# Designing a minibinder against an Acetobacteraceae DUF4160 protein

The target was a DUF4160 domain-containing protein from Acetobacteraceae.

Target sequence: MPTVLRFAGFRVVIYPNDHHPAHVHVIGGDGEAVFVIGKPARLIRSTGLSARDITTAQDVIEKNAEKLIQEWSAIHGNRN

Starting minibinder: NKILKKFIKTVNETKETYENLVDEKESSEDDDEELIALLLLFFNQLRKLKKKYAEKAKKSGLSFLIKLMDKFVKKTRSEMAEKVIKKMMQ

In silico complex, binder last:
């Protein structure tokens, strides 16, 4: 399970078979959100998360953007 | 211009994301608070995006683009607000 961060009962996951742009899945409770990694983090889609949960996830991803990009590149940056 | 073009594209993609979230809400009084929260979250996202791309424009000697970015953000905020209001009135 490629969990790279945990916060407030959510997991931040980078899947090995995903496409650009660099993004993470935030999974927890009854829902999931997907963000493009960056400052700001950009929401792509969300299911089952409140605006409050989306806001919290966005802040965590922004604060950790450098680490998350490094993790993304380690998984995807060597692929042609 | 490449900076402005990418800004507009990113804002439009963000708008589509939030429009889909608004569309998924039931037409009920219980969802009005959540719809307003989504609208405010969208406004905040646009503010952050404009800040990022305005900084890029400044660094590239293209500060004249900032007024165009401001106008686009203002229009985009109004369009989303109208959509949210219509959804709440259903």
């Amino acid at each position: 399970m490629p969990t790279v961060l945990r916060f407030a009962g959510f997991r931040v996951v980078i899947y090995p078979n995903d496409h650009h742009p660099a993004h993470v899945h935030v999974i927890g409770g009854d829902g999931e959100a997907v963000f493009v990694i960056g400052k700001p983090a950009r929401l792509i889609r969300s299911t089952g998360l409140s605006a409050r949960d989306i806001t919290t996830a966005q802040d965590v991803i922004e604060k950790n953007a450098e680490k998350l990009i490094q993790e993304w590149s380690a998984i995807h940056g060597n692929r042609n | 211009n490449k900076i402005l073009k990418k800004f507009i594209k990113t804002v439009n993609e963000t708008k589509e994301t939030y429009e889909n979230l608004v569309d998924e809400k039931e037409s009920s009084e219980d969802d009005d608070e959540e719809l307003i929260a989504l609208l405010l979250l969208f406004f905040n996202q646009l503010r952050k995006l404009k800040k990022k791309y305005a900084e890029k424009a400044k660094k590239s000697g293209l500060s004249f683009l900032i007024k165009l970015m401001d106008k686009f953000v203002k229009k985009t905020r109004s369009e989303m607000a109208e959509k949210v209001i219509k959804k709440m009135m259903q």

Nothing here was measured in a lab: the structures and the effects on binding are all computational predictions.

## Helix 1 and its neighbors along the target's strands

Round 1 made the change E13K in the binder's helix 1, where the glutamate formed a salt bridge with the target's R42. The variant ranked far worse than the starting design, which remained the template (the best design so far). No reliable binding pose emerged, probably because lysine turned an attraction to the arginine into a repulsion.

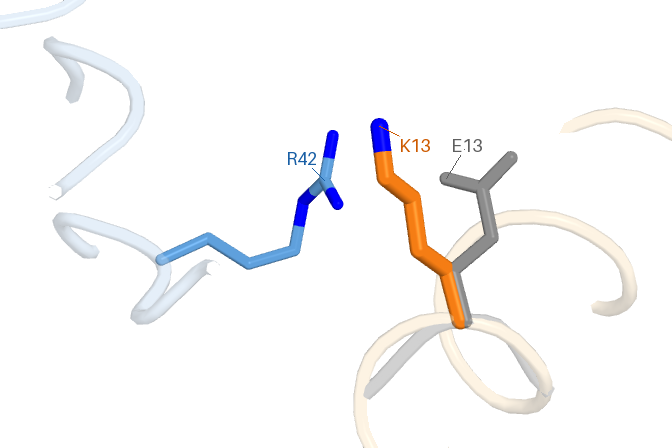
E13K laid onto the template's pose near target R42, with the old side chain gray, the new one orange and the target blue. These views use one predicted model apiece and draw its polar contacts as dashes; the text goes by what most predictions agree on, which may be fewer bonds.

Round 2 combined E13Q+Y18F+L41V+L49F. Besides the E13 salt bridge, this involved Y18, L41 and L49, which rested on the target's L43, I54 and P40, respectively. Predicted affinity was much lower, and the binder could not be placed with confidence. Losing the charge at 13 is a plausible cause, though any of the four could have contributed.

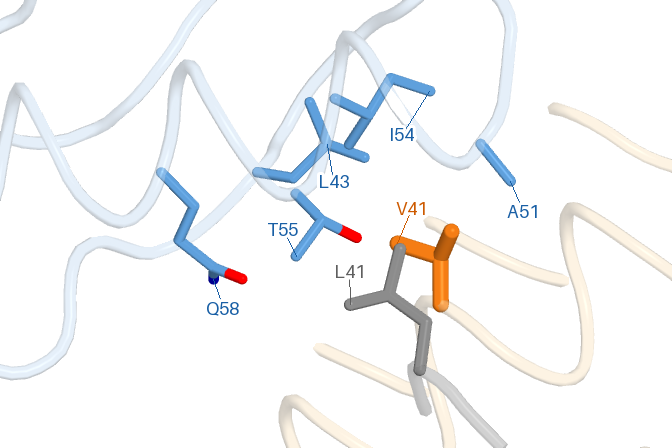
L41V with target L43, A51, I54, T55 and Q58.

Round 3 tried T17F+E34L+Q45T+K52E. T17 lay against the target's L43 and I44, and K52 against its P40. T17, E34 and Q45 hydrogen-bonded to the target backbone at I44, A51 and A41, respectively, and Q45 also bonded to target Q58. This set ranked far worse, with no dependable pose. Disturbing several backbone hydrogen bonds at once may have been too much.

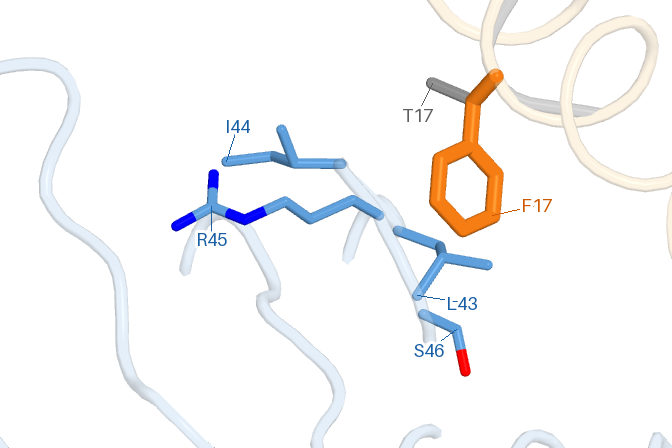
T17F superposed on the template's pose, beside target L43, I44, R45 and S46.

In round 4, I8K+E16N+A37L replaced two residues with no lasting target contact and an alanine that grazed the target's A51. Predicted affinity fell sharply and the pose became uncertain. The old contacts offer little explanation, although leucine might crowd the interface, or losing I8 might unsettle the binder's fold.

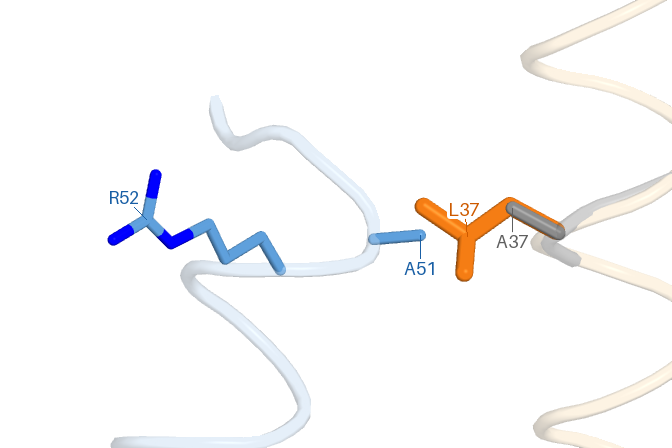
A37L overlaid on the template's pose, near target A51 and R52.

Round 5 changed only the threonine that lay on the target's L43 and I44 and bonded to the I44 backbone: T17V. It ranked better and became the template. Valine gave up the hydrogen bond but stayed against both residues. It is about the size of threonine, with a methyl in place of the hydroxyl, so it probably suited this greasy patch without needing more room.

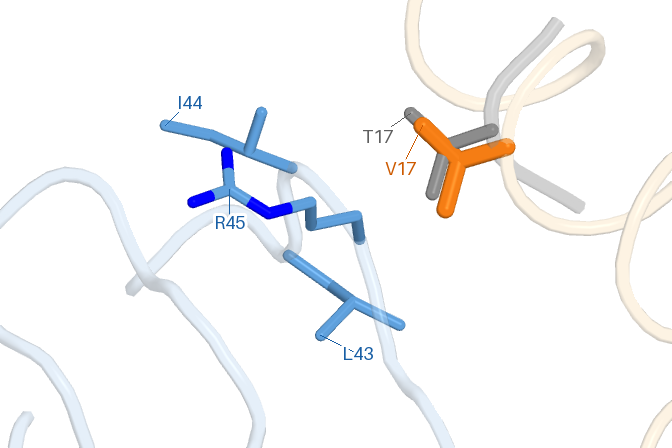
T17V with target L43, I44 and R45.

Round 6 tested E24Q, at a helix 1 glutamate that only brushed the target's S46. The design ranked far worse and had no trustworthy pose. So light a contact does not explain why removing the charge cost that much.

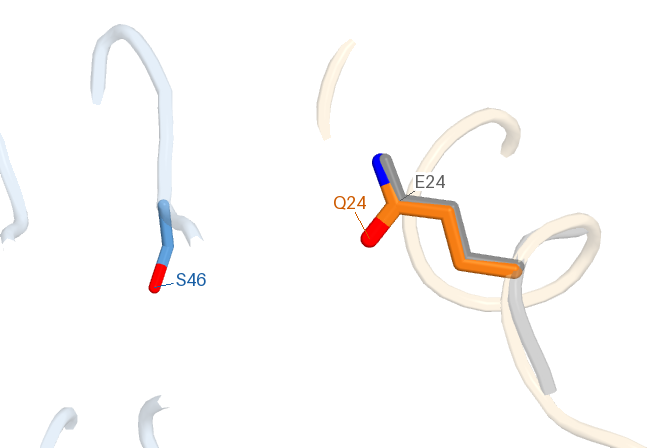
E24Q placed on the template's pose, next to target S46.

## Helix 2, from the target's P40 loop to A51

Round 7 introduced L49A, where the binder's leucine sat against the target's P40 and R42. Predicted affinity was lower. Alanine hardly reached P40, and the binder's T10 also lost its packing on R42. The leucine's bulk probably helped fill this part of the interface.

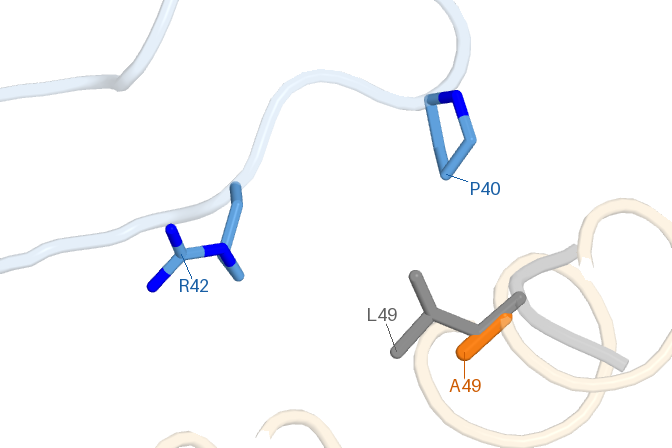
L49A with target P40 and R42.

Round 8 brought together E34N+A37L+K48L. E34 touched the target's S50 and bonded to the A51 backbone, while A37 grazed that same alanine. K48 lay on the target's P40 and formed salt bridges with its D59 and E62. The result ranked far worse, without a convincing pose. Asparagine may be too short for the backbone bond and leucine cannot form salt bridges, but these effects could not be separated.

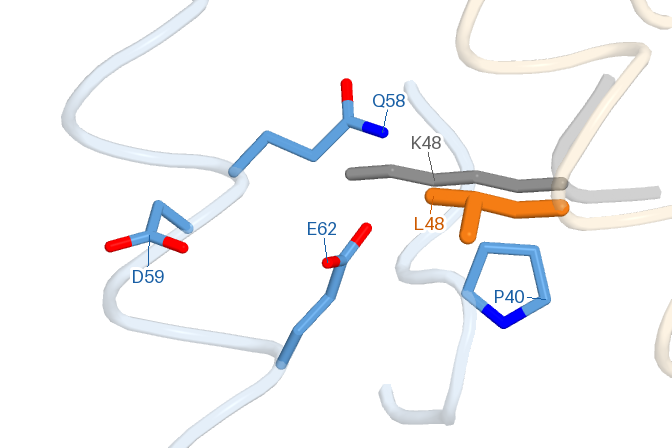
K48L with target P40, Q58, D59 and E62.

Round 9 was E13D+K48V+L49Q, altering the binder's salt bridge to R42, its bridges to D59 and E62, and its leucine against P40 and R42. Predicted affinity dropped steeply, and no reliable complex was found. Aspartate kept the charge with less reach, valine removed a charge, and glutamine made a nonpolar contact polar; each could have mattered.

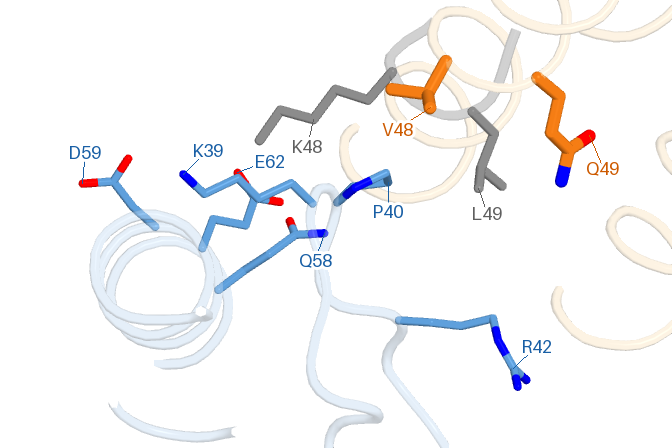
K48V+L49Q with target K39, P40, R42, Q58, D59 and E62.

Round 10 made K5D+E29P+Q45W+K67P. Of the old residues, only Q45 had steady target contacts, its hydrogen bonds to the A41 backbone and Q58. The variant ranked better, and all four changes entered the template. W45 kept a bond to the A41 backbone, dropped the one to Q58, and lay against the target's P40 and R42, while the binder's T10 and K52 eased off those residues. A broad ring suits proline and arginine surfaces, making tryptophan the likeliest contributor. The other three stayed clear of the target but could have acted through the fold.

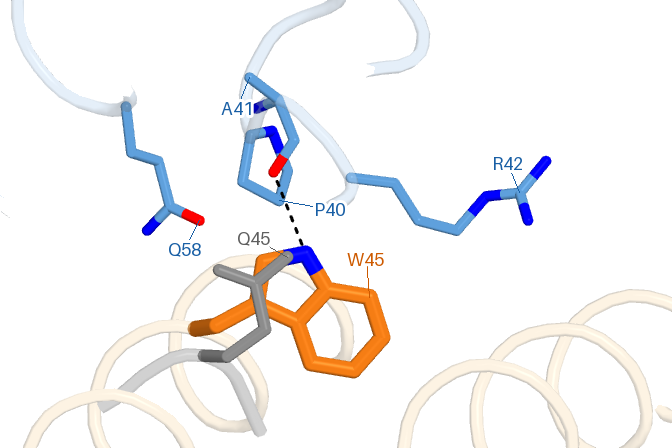
Q45W with target P40, A41, R42 and Q58.

Round 11 tested E34L alone, replacing the glutamate that nestled against the target's S50 and A51 and bonded to the A51 backbone. Predicted affinity was far lower. Leucine made no lasting contact, and the binder's L38 came off A51 too. A carboxylate can accept a hydrogen bond from the exposed backbone at the start of a helix, so E34 probably anchored this end of the interface.

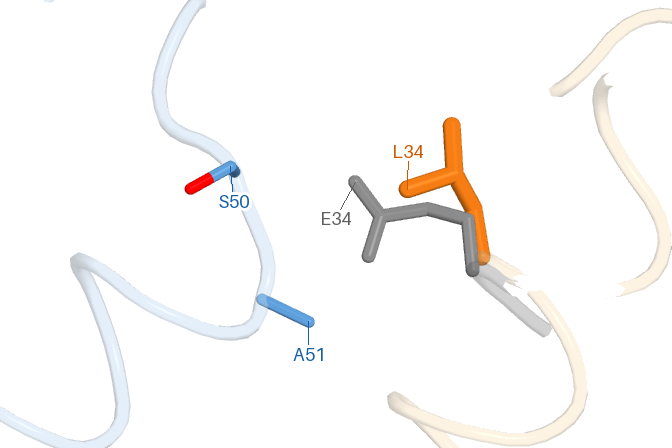
E34L with target S50 and A51.

Round 12 tried E34P+A37R+K48A. It replaced that same glutamate, the alanine skimming target A51, and the lysine that lay on P40 and paired with E62. The combination ranked far worse. P34 scarcely met A51, and A48 kept the P40 contact but had no salt bridge. R37 reached the target's A51 and R52, bringing two positive charges close together. Lost polar bonds and new repulsion probably both counted.

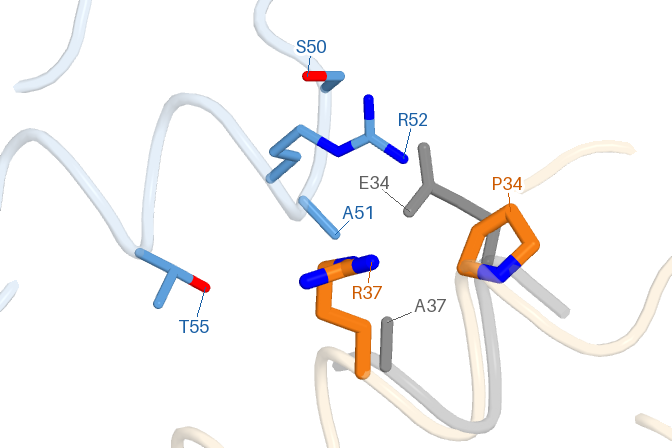
A37R+E34P with target S50, A51, R52 and T55.

## The target's helix and the surface around R42

In round 13, L41H replaced a binder leucine resting on the target's I54 and T55. Predicted affinity was essentially unchanged, so the template kept leucine. Histidine held those contacts, extended to Q58, and hydrogen-bonded to T55 and Q58, while the binder's T14 gained contact with R42. The new bonds may only have repaid the cost of taking a polar ring out of water.

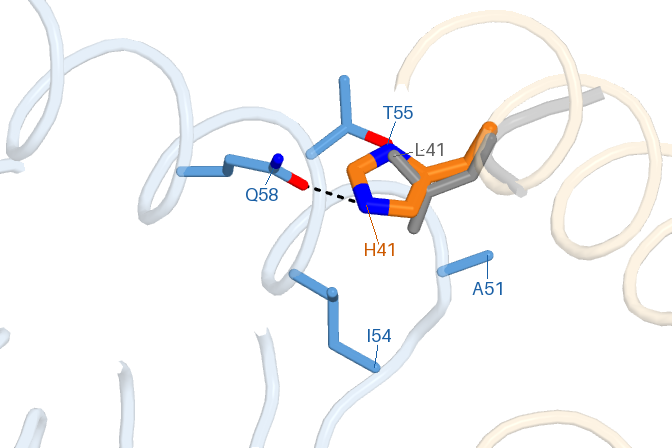
L41H with target A51, I54, T55 and Q58.

Round 14 combined T10I+K52E+R77M. By then T10 only grazed the target's R42, K52 brushed its K39 and P40, and R77 had no steady contact. This design ranked better and took over as the template. I10 settled against R42, E52 lightly touched K39, and M77 stayed off the target. Isoleucine may have covered the arginine's nonpolar stem, and glutamate may have eased repulsion from K39, but neither was tested alone. K52E had also been in round 3, so it was evidently tolerable in different company.

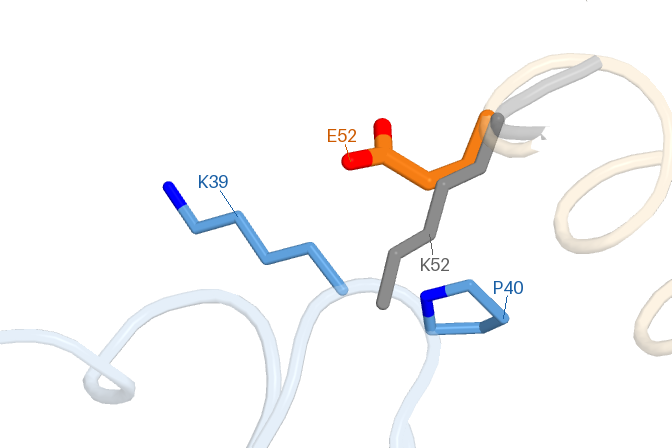
K52E with target K39 and P40.

Round 15 made I10E+W45M+E52G. I10 leaned on the target's R42, W45 covered P40 and R42 and bonded to the A41 backbone, and E52 skimmed K39. Predicted affinity came out much lower. E10 stayed against R42 and added a salt bridge, whereas M45 touched P40 and Q58 but lost R42 and the backbone bond. G52 made no steady contact. Losing the ring and putting flexible glycine in a helix may have outweighed any benefit from the new ion pair.

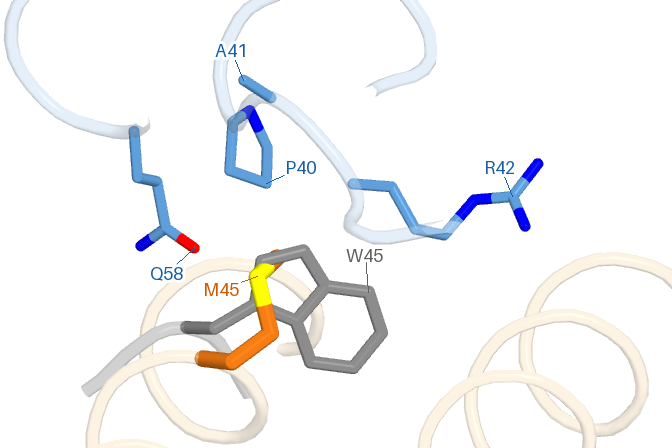
W45M with target P40, A41, R42 and Q58.

Round 16 tested W45F, exchanging the tryptophan that lay on the target's P40 and R42 and bonded to its A41 backbone. It ranked about level with the template, which kept tryptophan. Phenylalanine pressed against P40, A41 and R42 with no hydrogen bond, suggesting that the aromatic surface mattered more than the bond.

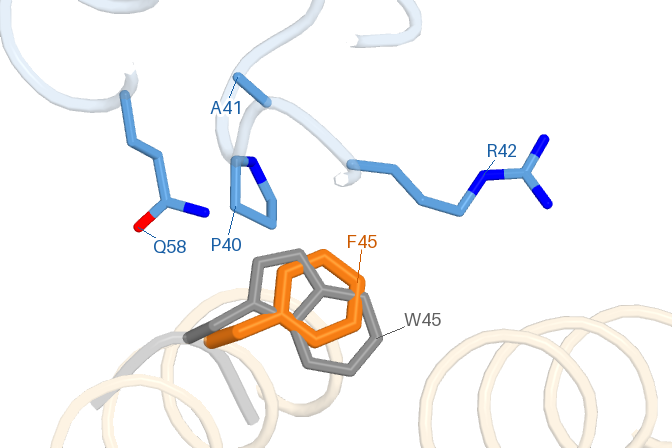
W45F with target P40, A41, R42 and Q58.

## The whole interface

The best design came from round 14 and carried K5D+T10I+T17V+E29P+Q45W+K52E+K67P+R77M. It ranked far better than the start, and its interface was predicted with confidence.

Final minibinder: NKILDKFIKIVNETKEVYENLVDEKESSPDDDEELIALLLLFFNWLRKLKKEYAEKAKKSGLSFLIPLMDKFVKKTMSEMAEKVIKKMMQ

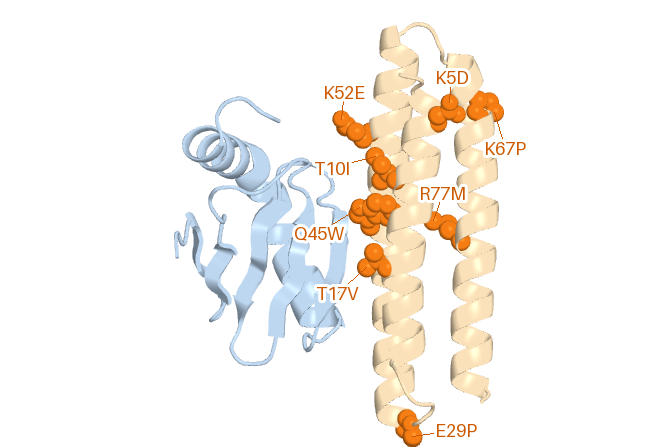
The final complex, with the target pale blue, the binder pale orange and side chains that differ from the start as orange spheres.

On helix 1, the predictions favor glutamate at 13 to pair with the target's R42, and a compact nonpolar valine at 17 against its L43 and I44. The binder's I10, Y18 and L21 completed this face, on target R42, L43 and S46, though none was tested alone.

On helix 2, they favor glutamate at 34 for the target's A51 backbone, and an aromatic ring at 45 and leucine at 49 around its P40. Position 41 accepted leucine or histidine against target I54 and T55. The best design also had L38 on the target's A51, E33 paired with its R52, and K48 paired with its E62.

The predictions argue against a positive charge at binder position 13, a nonpolar replacement at 34, trimming 49 to alanine and, for unclear reasons, swapping E24 for glutamine. Enlarging A37 or replacing K48 also went with much lower predicted affinity, but only ever alongside other changes.